# Side-chain substitutions in a minibinder against a bacterial ORF6N domain-containing protein

The target was a bacterial ORF6N domain-containing protein, represented by this sequence: MENIQELIIELRGQKAILDSDVAKLYGVETKRINEAVKNNPDKFSKGYIFDLEKDEWDALKSKFSTSIKGGKVKLPTAFTEKGLYMLATILKSSLATQTTIAIIETFL

The starting design was a helical minibinder of 77 residues: NEEEEREERRVLREMLLRFLRKVAPRVEALGNPEVRRKLETLRRAAEDEGTSVDELTDLFVEWYMAFRDAREEAARQ

The predicted pose of the binder on its target:
Amino acid sequence: MENIQELIIELRGQKAILDSDVAKLYGVETKRINEAVKNNPDKFSKGYIFDLEKDEWDALKSKFSTSIKGGKVKLPTAFTEKGLYMLATILKSSLATQTTIAIIETFL
Amino acid sequence: NEEEEREERRVLREMLLRFLRKVAPRVEALGNPEVRRKLETLRRAAEDEGTSVDELTDLFVEWYMAFRDAREEAARQ
């Protein structure tokens, strides 16, 4: 089981988690995460997600060389705390909700 | 698989009720009536075996966002 704190990155002065890591935490495919955002733009307001720029992604890749394999075709999206909780309400999954509770419990 | 979904809902309710017991003193210490009211609504929903995962999730997120906002406001002053 991965430590949630190890997945947290700092992006533009804010804490966030990459879409692929969110998918692992919520037990879904990354494609499912991205489709949820695409299909619900009204629920992902300012401060919920970030689309990484290439220089930001390149900097992260140098720090996490073992976690970047196979090369991604597009730049990742990162989710803030609010983005994670909104995503849980869209996925309609007990596992996603349980994960959200566990995350919050860690930071109380 | 309906059996797995029922078990997952039961596990969620138990986890949520345990969490609510842990957080209740912090909510009382905060002293915010809206946060307290939302916590009570969430607790009653979690105690109701008929409450869906969707409803529990919505209520939990609504409570937590209110709680976080109130804590941030209190810390500013």
């Amino acid at each position: 089981m991965e430590n949630i704190q190890e997945l947290i990155i700092e992006l533009r002065g804010q804490k966030a988690i990459l879409d692929s890591d969110v998918a692992k935490l919520y037990g879904v495919e990354t494609k499912r995460i991205n489709e949820a955002v695409k299909n619900n733009p009204d629920k992902f307001s300012k401060g919920y997600i970030f689309d990484l720029e290439k220089d930001e992604w390149d900097a992260l890749k140098s720090k996490f060389s073992t976690s970047i394999k196979g090369g991604k075709v597009k730049l990742p999206t990162a989710f803030t705390e609010k983005g994670l909780y909104m995503l849980a309400t869209i996925l309609k999954s007990s596992l996603a909700t349980q994960t959200t509770i566990a995350i919050i419990e860690t930071f109380l | 698989n309906e059996e797995e979904e029922r078990e997952e809902r039961r596990v969620l309710r138990e986890m949520l009720l345990r969490f609510l017991r842990k957080v209740a003193p912090r909510v009382e210490a905060l002293g915010n009536p809206e946060v307290r009211r939302k916590l009570e609504t969430l607790r009653r929903a979690a105690e109701d075996e008929g409450t869906s995962v969707d409803e529990l999730t919505d209520l939990f997120v609504e409570w937590y966002m209110a709680f976080r906002d109130a804590r941030e406001e209190a810390a500013r002053q």

The site on the target was largely helical. One stretch included Glu81, Lys82, Tyr85, Met86, Ala88 and Thr89, and another included Thr97, Gln98, Thr100, Ile101, Ile104 and Glu105, while Tyr48, Lys92 and Leu108 lay in loops. All structures and effects on binding described here were predicted by computation, and none was measured. Each trial made one or more substitutions in the best binder design so far and was judged against that design.

(1) Y64F removed the hydroxyl from Tyr64 in helix 3 of the binder. The tyrosine had no assignable contacts, because the starting design could not be placed reliably on the target. The modelled interaction was essentially unchanged, and the starting design was retained. The variant's placement was also uncertain, so little could be learned about the hydroxyl.

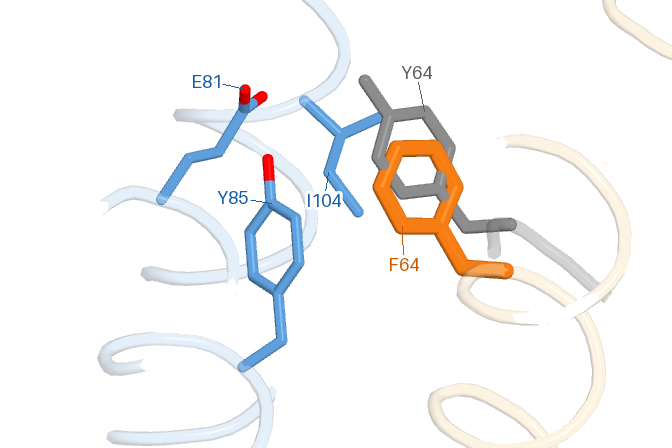
Y64F near target Glu81, Tyr85 and Ile104, with the old side chain in gray, the new one in orange and target residues in blue. Dashes in these pictures mark polar contacts in a single prediction; a bond that most other predictions lack is treated as absent in the text.

(2) T57I+M65L replaced a small polar threonine and a flexible methionine in helix 3, neither with known partners, by branched hydrocarbon side chains. The modelled interaction got stronger, and this became the best design so far. The binder now took a defined position, with Ile57 against target Lys92 and Ser93 and Leu65 just grazing target Met86 and Thr89. Added nonpolar surface at position 57 may have helped seat the helix, although the two substitutions were not separated.

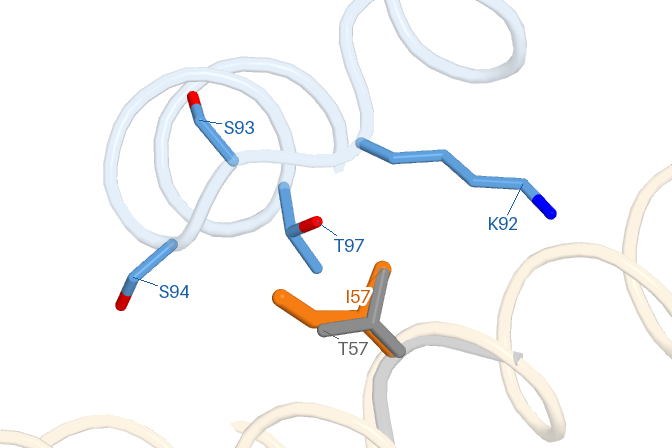
T57I in superimposed models, beside target Lys92, Ser93, Ser94 and Thr97.

(3) F19L shortened a helix 1 side chain that lay against target Ile101, Ile104 and Glu105. It was expected to hurt and was not kept. Leu19 reached the same residues, but contacts changed elsewhere. Binder Lys22, Val61 and Arg68 lost target Glu105, Thr89 and Tyr48, respectively, while binder Ile57, Phe60 and Tyr64 gained target Thr97, Ile104 and Glu81. The smaller side chain apparently let the interface settle into a less favorable arrangement.

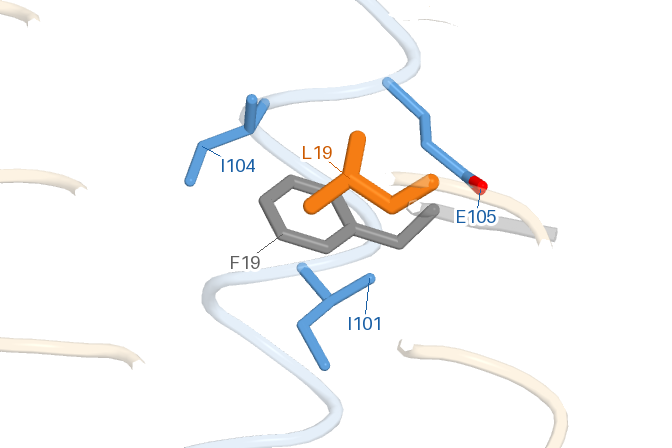
F19L beside target Ile101, Ile104 and Glu105.

(4) V11Y+F19K+F60Q altered both contacting helices. Binder Val11 had brushed target Gln98, Phe19 had covered target Ile101, Ile104 and Glu105, and Phe60 had rested on target Thr97, Thr100 and Ile101. The modelled interaction became far weaker, with no dependable placement. Putting a charge and an amide over the target's isoleucines was a plausible cause, though the bulkier residue at position 11 could have contributed.

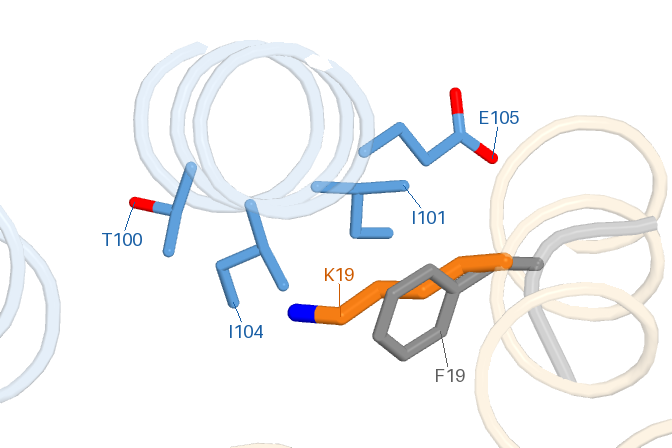
F19K in superimposed models, with target Thr100, Ile101, Ile104 and Glu105.

(5) L12S put a small hydroxyl-bearing residue in helix 1, where Leu12 had made glancing contact with target Ser94, Thr97 and Gln98. Predicted binding weakened, and the binder's position became uncertain. In this design the leucine may have supplied useful peripheral packing or supported the helix, which serine generally does less well.

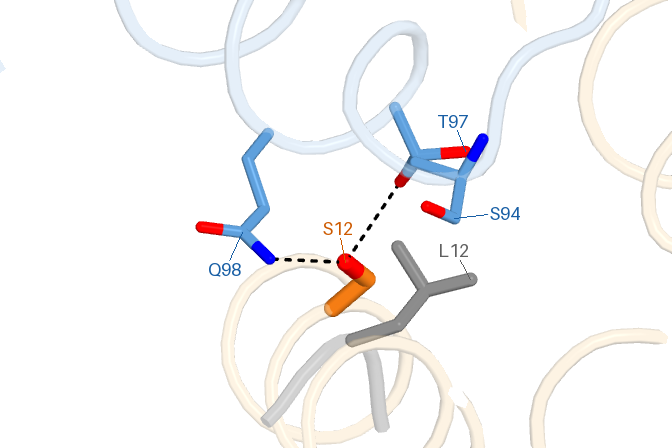
L12S near target Ser94, Thr97 and Gln98.

(6) R9E reversed the charge of Arg9, a helix 1 residue with no persistent partner on the target. The substitution was expected to hurt, and it left the complex poorly defined. Interface contacts did not explain this result, although a changed charge balance in the binder's glutamate-rich N-terminus was one possibility.

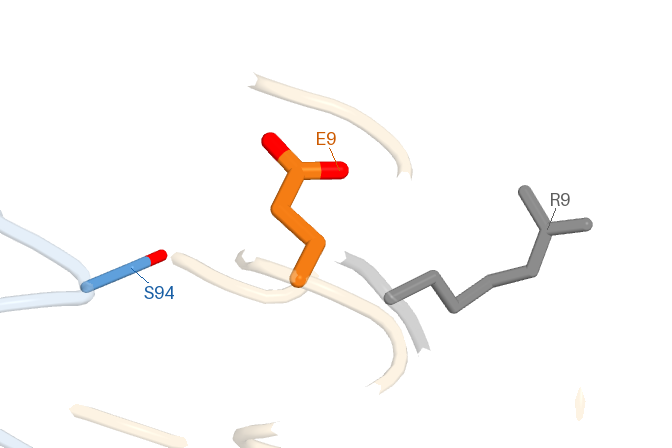
R9E shown with target Ser94.

(7) E8R+L16V+R26L ran along helix 1. Binder Glu8 had lain against target Ser94 and hydrogen-bonded to it, Leu16 had touched target Ile101, and Arg26 had leaned on target Leu108. A large weakening of the modelled interaction followed, and no new contacts could be assigned. The charge reversal, the shorter reach of valine and the loss of the long arginine were all possible causes.

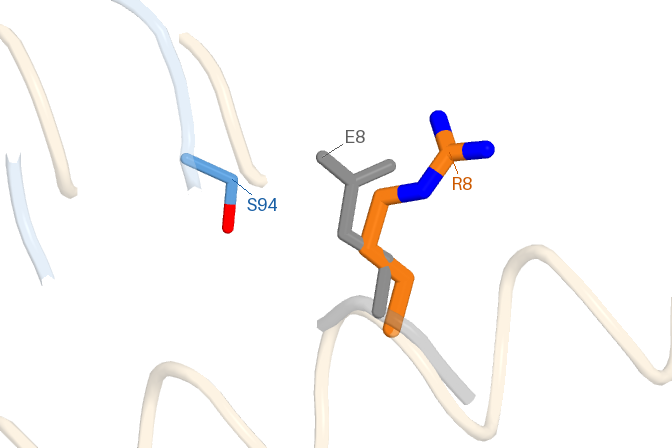
E8R in superimposed models, next to target Ser94.

(8) L65E introduced a carboxylate into helix 3, where Leu65 had lightly touched target Met86 and Thr89. The modelled interaction got weaker, and the binder lost its defined position. Even a lightly packed site can be partly shielded from water, so glutamate may have shed some hydration without finding a compensating partner.

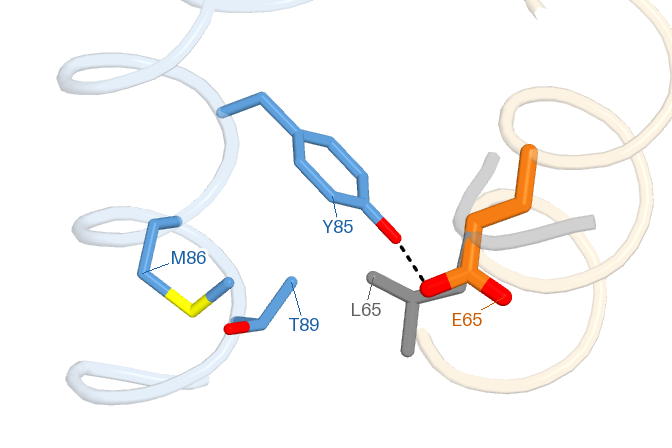
L65E beside target Tyr85, Met86 and Thr89.

(9) D58S replaced the helix 3 aspartate that formed a salt bridge with target Lys92. This was expected to hurt binding, and the variant could not be placed with confidence. Serine is short and neutral, so the simplest reading was that the charge pair had helped hold the helix against the target's loop.

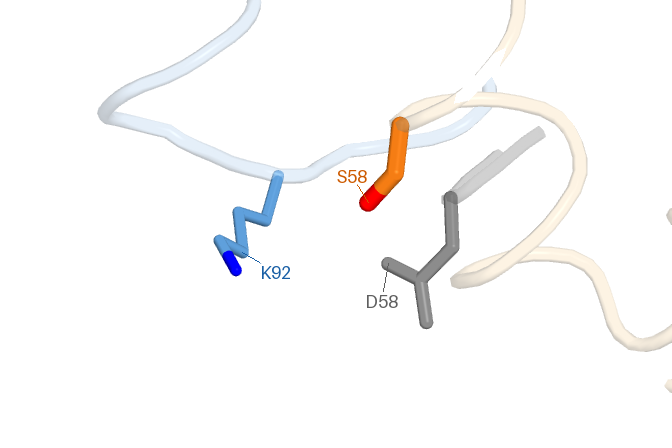
D58S next to target Lys92.

(10) E4Q+R68M removed two charges. Binder Glu4 in helix 1 had no lasting target contact, whereas Arg68 in helix 3 had hydrogen-bonded to target Tyr48. Together the substitutions weakened the modelled interaction and left its geometry unresolved. The hydrogen bond may have mattered in this arrangement of the complex, but its loss could not be separated from the change at position 4.

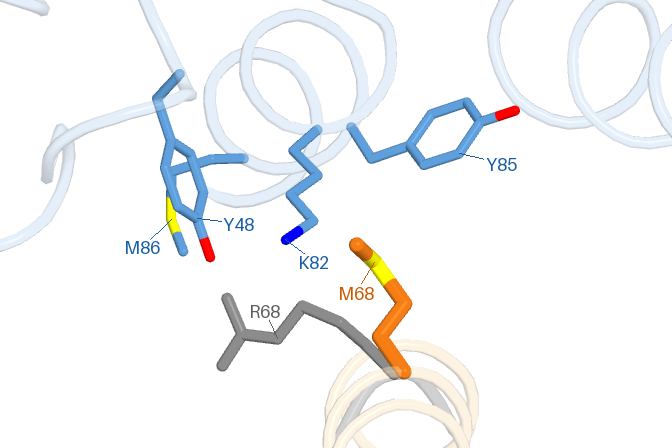
R68M in superimposed models, with target Tyr48, Lys82, Tyr85 and Met86.

(11) R9E+I57T repeated the charge reversal at Arg9, which lacked a steady partner, and restored threonine where Ile57 had met target Lys92 and Ser93. The pair was expected to hurt, and no reliable complex emerged. Because R9E had been unfavorable alone, this trial could not establish the value of the isoleucine.

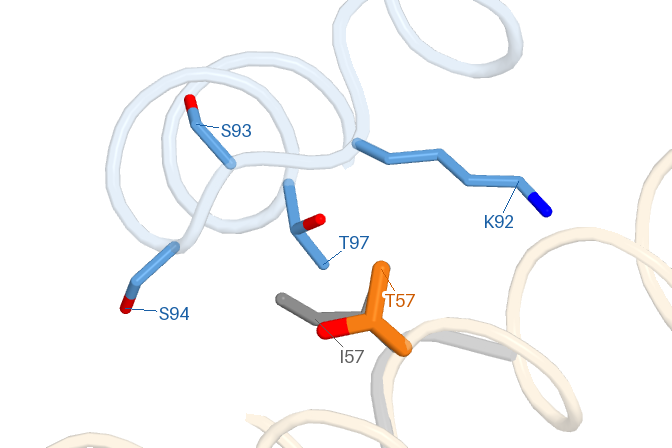
I57T in superimposed models, near target Lys92, Ser93, Ser94 and Thr97.

(12) E8Q+E72Q converted two carboxylates into amides. Binder Glu8 had hydrogen-bonded to target Ser94, and Glu72 in helix 3 had formed a salt bridge with target Lys82. The modelled interaction got much weaker, and the binder had no settled position. Glutamine keeps roughly the size of glutamate, which pointed to lost charge as the cause without showing which position mattered more.

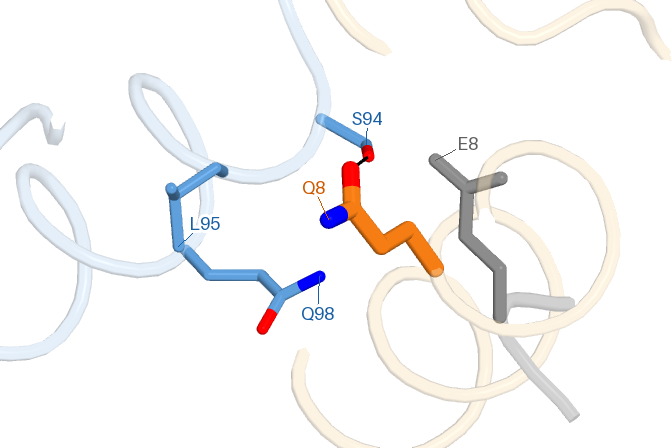
E8Q beside target Ser94, Leu95 and Gln98.

(13) L12N+I57M changed two residues facing adjoining parts of the site. Binder Leu12 had skimmed target Ser94, Thr97 and Gln98, and Ile57 had sat against target Lys92 and Ser93. Predicted binding fell, and the new side chains could not be located reliably on the target. Asparagine is a poor helix former and methionine is more flexible than isoleucine, so either might have loosened this region.

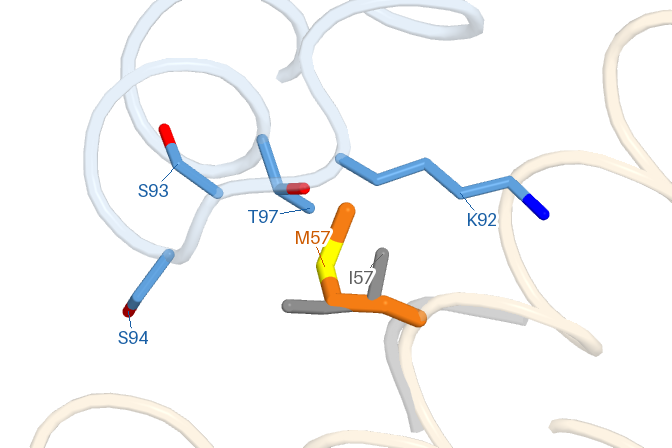
I57M in superimposed models, with target Lys92, Ser93, Ser94 and Thr97.

(14) L12R placed a long cationic side chain where Leu12 had only just reached target Ser94, Thr97 and Gln98. It was expected to hurt greatly, more than serine had. No trustworthy contacts were available, but arginine may have been too large for the space or poorly solvated within it.

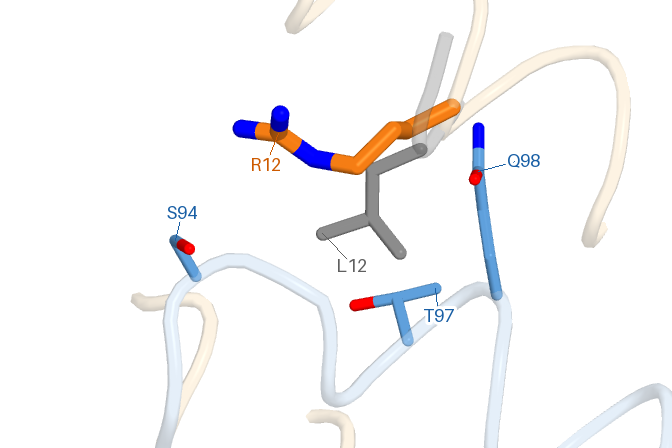
L12R near target Ser94, Thr97 and Gln98.

(15) F19Y added a hydroxyl to the binder ring that covered target Ile101, Ile104 and Glu105. The modelled interaction weakened sharply, and the complex was no longer well defined. Tyrosine fared worse than leucine had, suggesting that this largely nonpolar patch tolerated extra length and polarity less well than a loss of bulk.

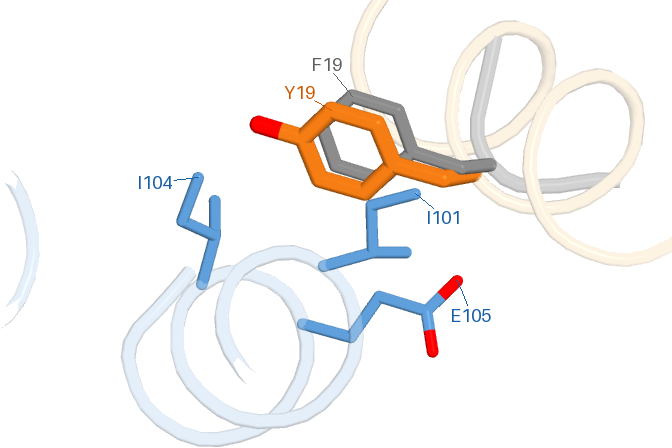
F19Y in superimposed models, beside target Ile101, Ile104 and Glu105.

(16) F60L exchanged the helix 3 ring resting on target Thr97, Thr100 and Ile101 for a smaller aliphatic group. It was expected to help and joined T57I+M65L in the best design so far. The binder shifted, bringing Leu60 against target Thr100 and Ile104. Binder Leu12, Val53 and Asp54 gained packing with target Gln98, Ser93 and Lys92, respectively, while Glu8 left target Ser94 and Met15 left target Ile101. Removing the ring probably allowed a better overall fit, one that did not need the Glu8 hydrogen bond.

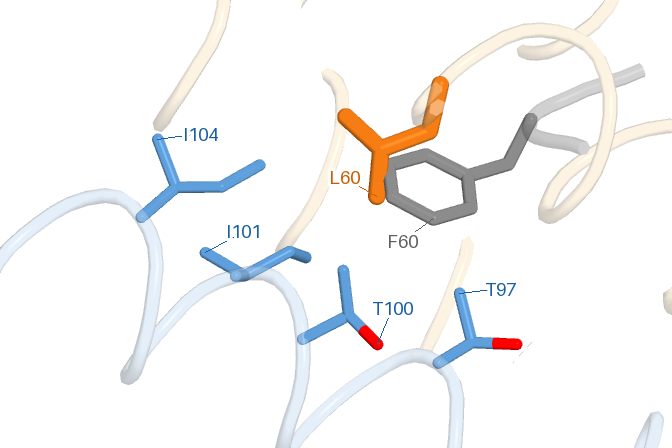
F60L among target Thr97, Thr100, Ile101 and Ile104.

(17) R26K swapped one long basic residue for another in helix 1, where Arg26 lay against target Leu108. The modelled interaction stayed about the same, and arginine was retained. Lys26 made the same contact, consistent with packing that relied on the hydrocarbon stem common to both residues.

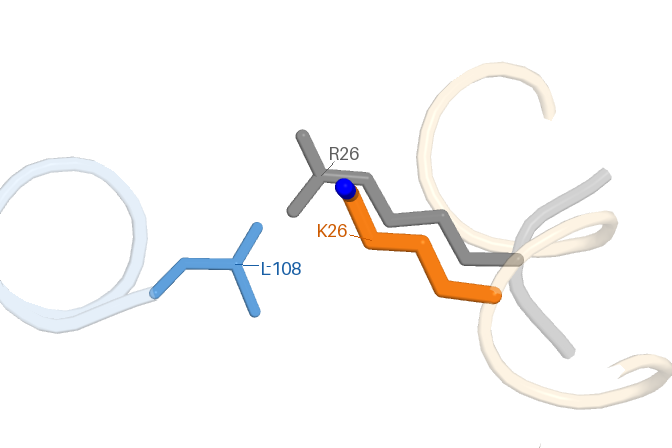
R26K next to target Leu108.

(18) R68M was made alone, in a design where Arg68 formed a salt bridge with target Glu81 and lay against target Lys82. The modelled interaction got far stronger, making this the best design so far. Met68 packed against target Glu81, Lys82 and Tyr85. Binder Met15 regained target Ile101 and Leu65 reached target Lys82, although Leu12 lost target Gln98 and Leu60 lost target Ile104. Methionine probably suited the aromatic ring and neighboring side-chain stems, while removing a positive charge from beside the lysine. The contrast with trial 10 could have reflected the shift that followed F60L, the absence of E4Q, or both.

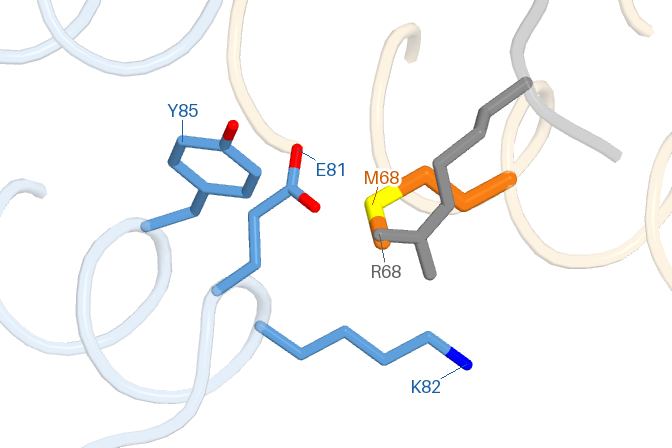
R68M beside target Glu81, Lys82 and Tyr85.

(19) L12S+F19L+E55R combined two helix 1 substitutions with a charge reversal in helix 3. Binder Leu12 had been resting on target Ser94 and Thr97 and Phe19 on target Ile101, Ile104 and Glu105, while Glu55 had no consistent partner. The combination was expected to help, and all three were carried forward. Ser12 hydrogen-bonded to target Gln98, Leu19 kept the phenylalanine's partners, and Arg55 made no lasting contact. Binder Leu65 gained target Tyr85, whereas Val53 lost target Ser93 and Tyr64 lost target Leu108. L12S and F19L had each been unfavorable earlier, so the repositioned interface may have accommodated them differently. An indirect effect of E55R was also possible, and no single substitution could be credited.

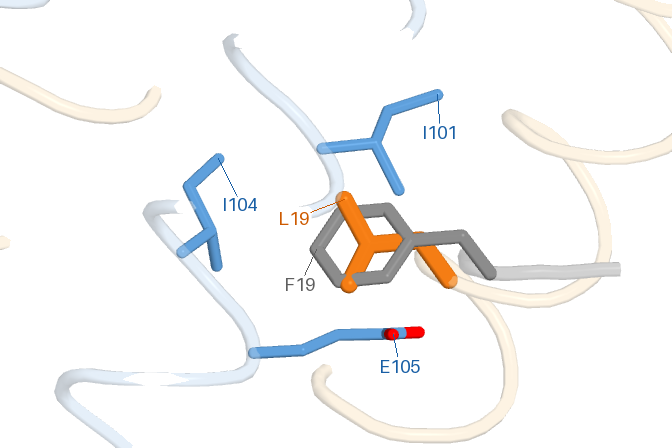
F19L with target Ile101, Ile104 and Glu105.

The best design overall came from trial 19 and carried L12S+F19L+E55R+T57I+F60L+M65L+R68M. Its modelled interaction was far stronger than that of the starting design, and its interface was predicted with confidence.

Its sequence was: NEEEEREERRVSREMLLRLLRKVAPRVEALGNPEVRRKLETLRRAAEDEGTSVDRLIDLLVEWYLAFMDAREEAARQ

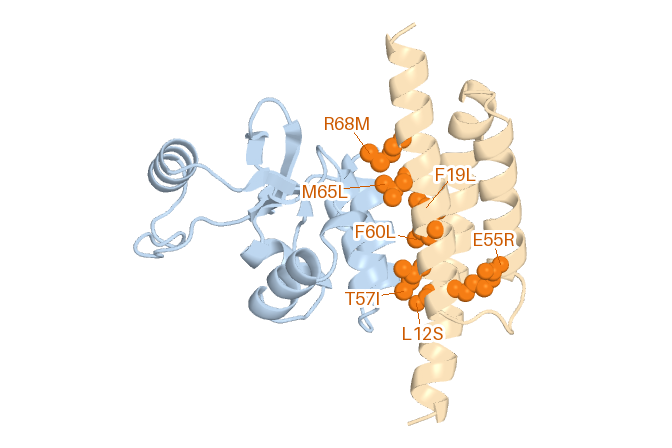
The whole final complex, with the target in pale blue, the binder in pale orange and side chains that differ from the start as orange spheres.

Overall, the predictions favored a mostly aliphatic binder face flanked by acidic residues. On helix 1, Met15, Leu16 and Leu19 gathered around target Ile101, with Leu19 also reaching target Ile104. Binder Val23 and Arg26 covered target Leu108, and lysine served about equally at position 26. Helix 3 carried the rest of the nonpolar face, with Ile57 against target Ala88, Thr89, Lys92 and Thr97, Leu60 against target Thr100, and Val61, Tyr64, Leu65 and Met68 around target Tyr85. The clearest individual preferences were leucine over phenylalanine at position 60 and, with that in place, methionine over arginine at position 68.

At the margins, the predictions favored carboxylates facing the target's lysines, with binder Asp58 paired with target Lys92 and binder Asp69 and Glu72 with target Lys82. Of these, only Asp58 was tested alone. They disfavored serine at binder position 58, tyrosine at 19, glutamate at 9 or 65, arginine at 12, and a combination that made both 19 and 60 polar. Serine at 12 and leucine at 19 were favored only together with E55R, in a design that already held Leu60 and Met68.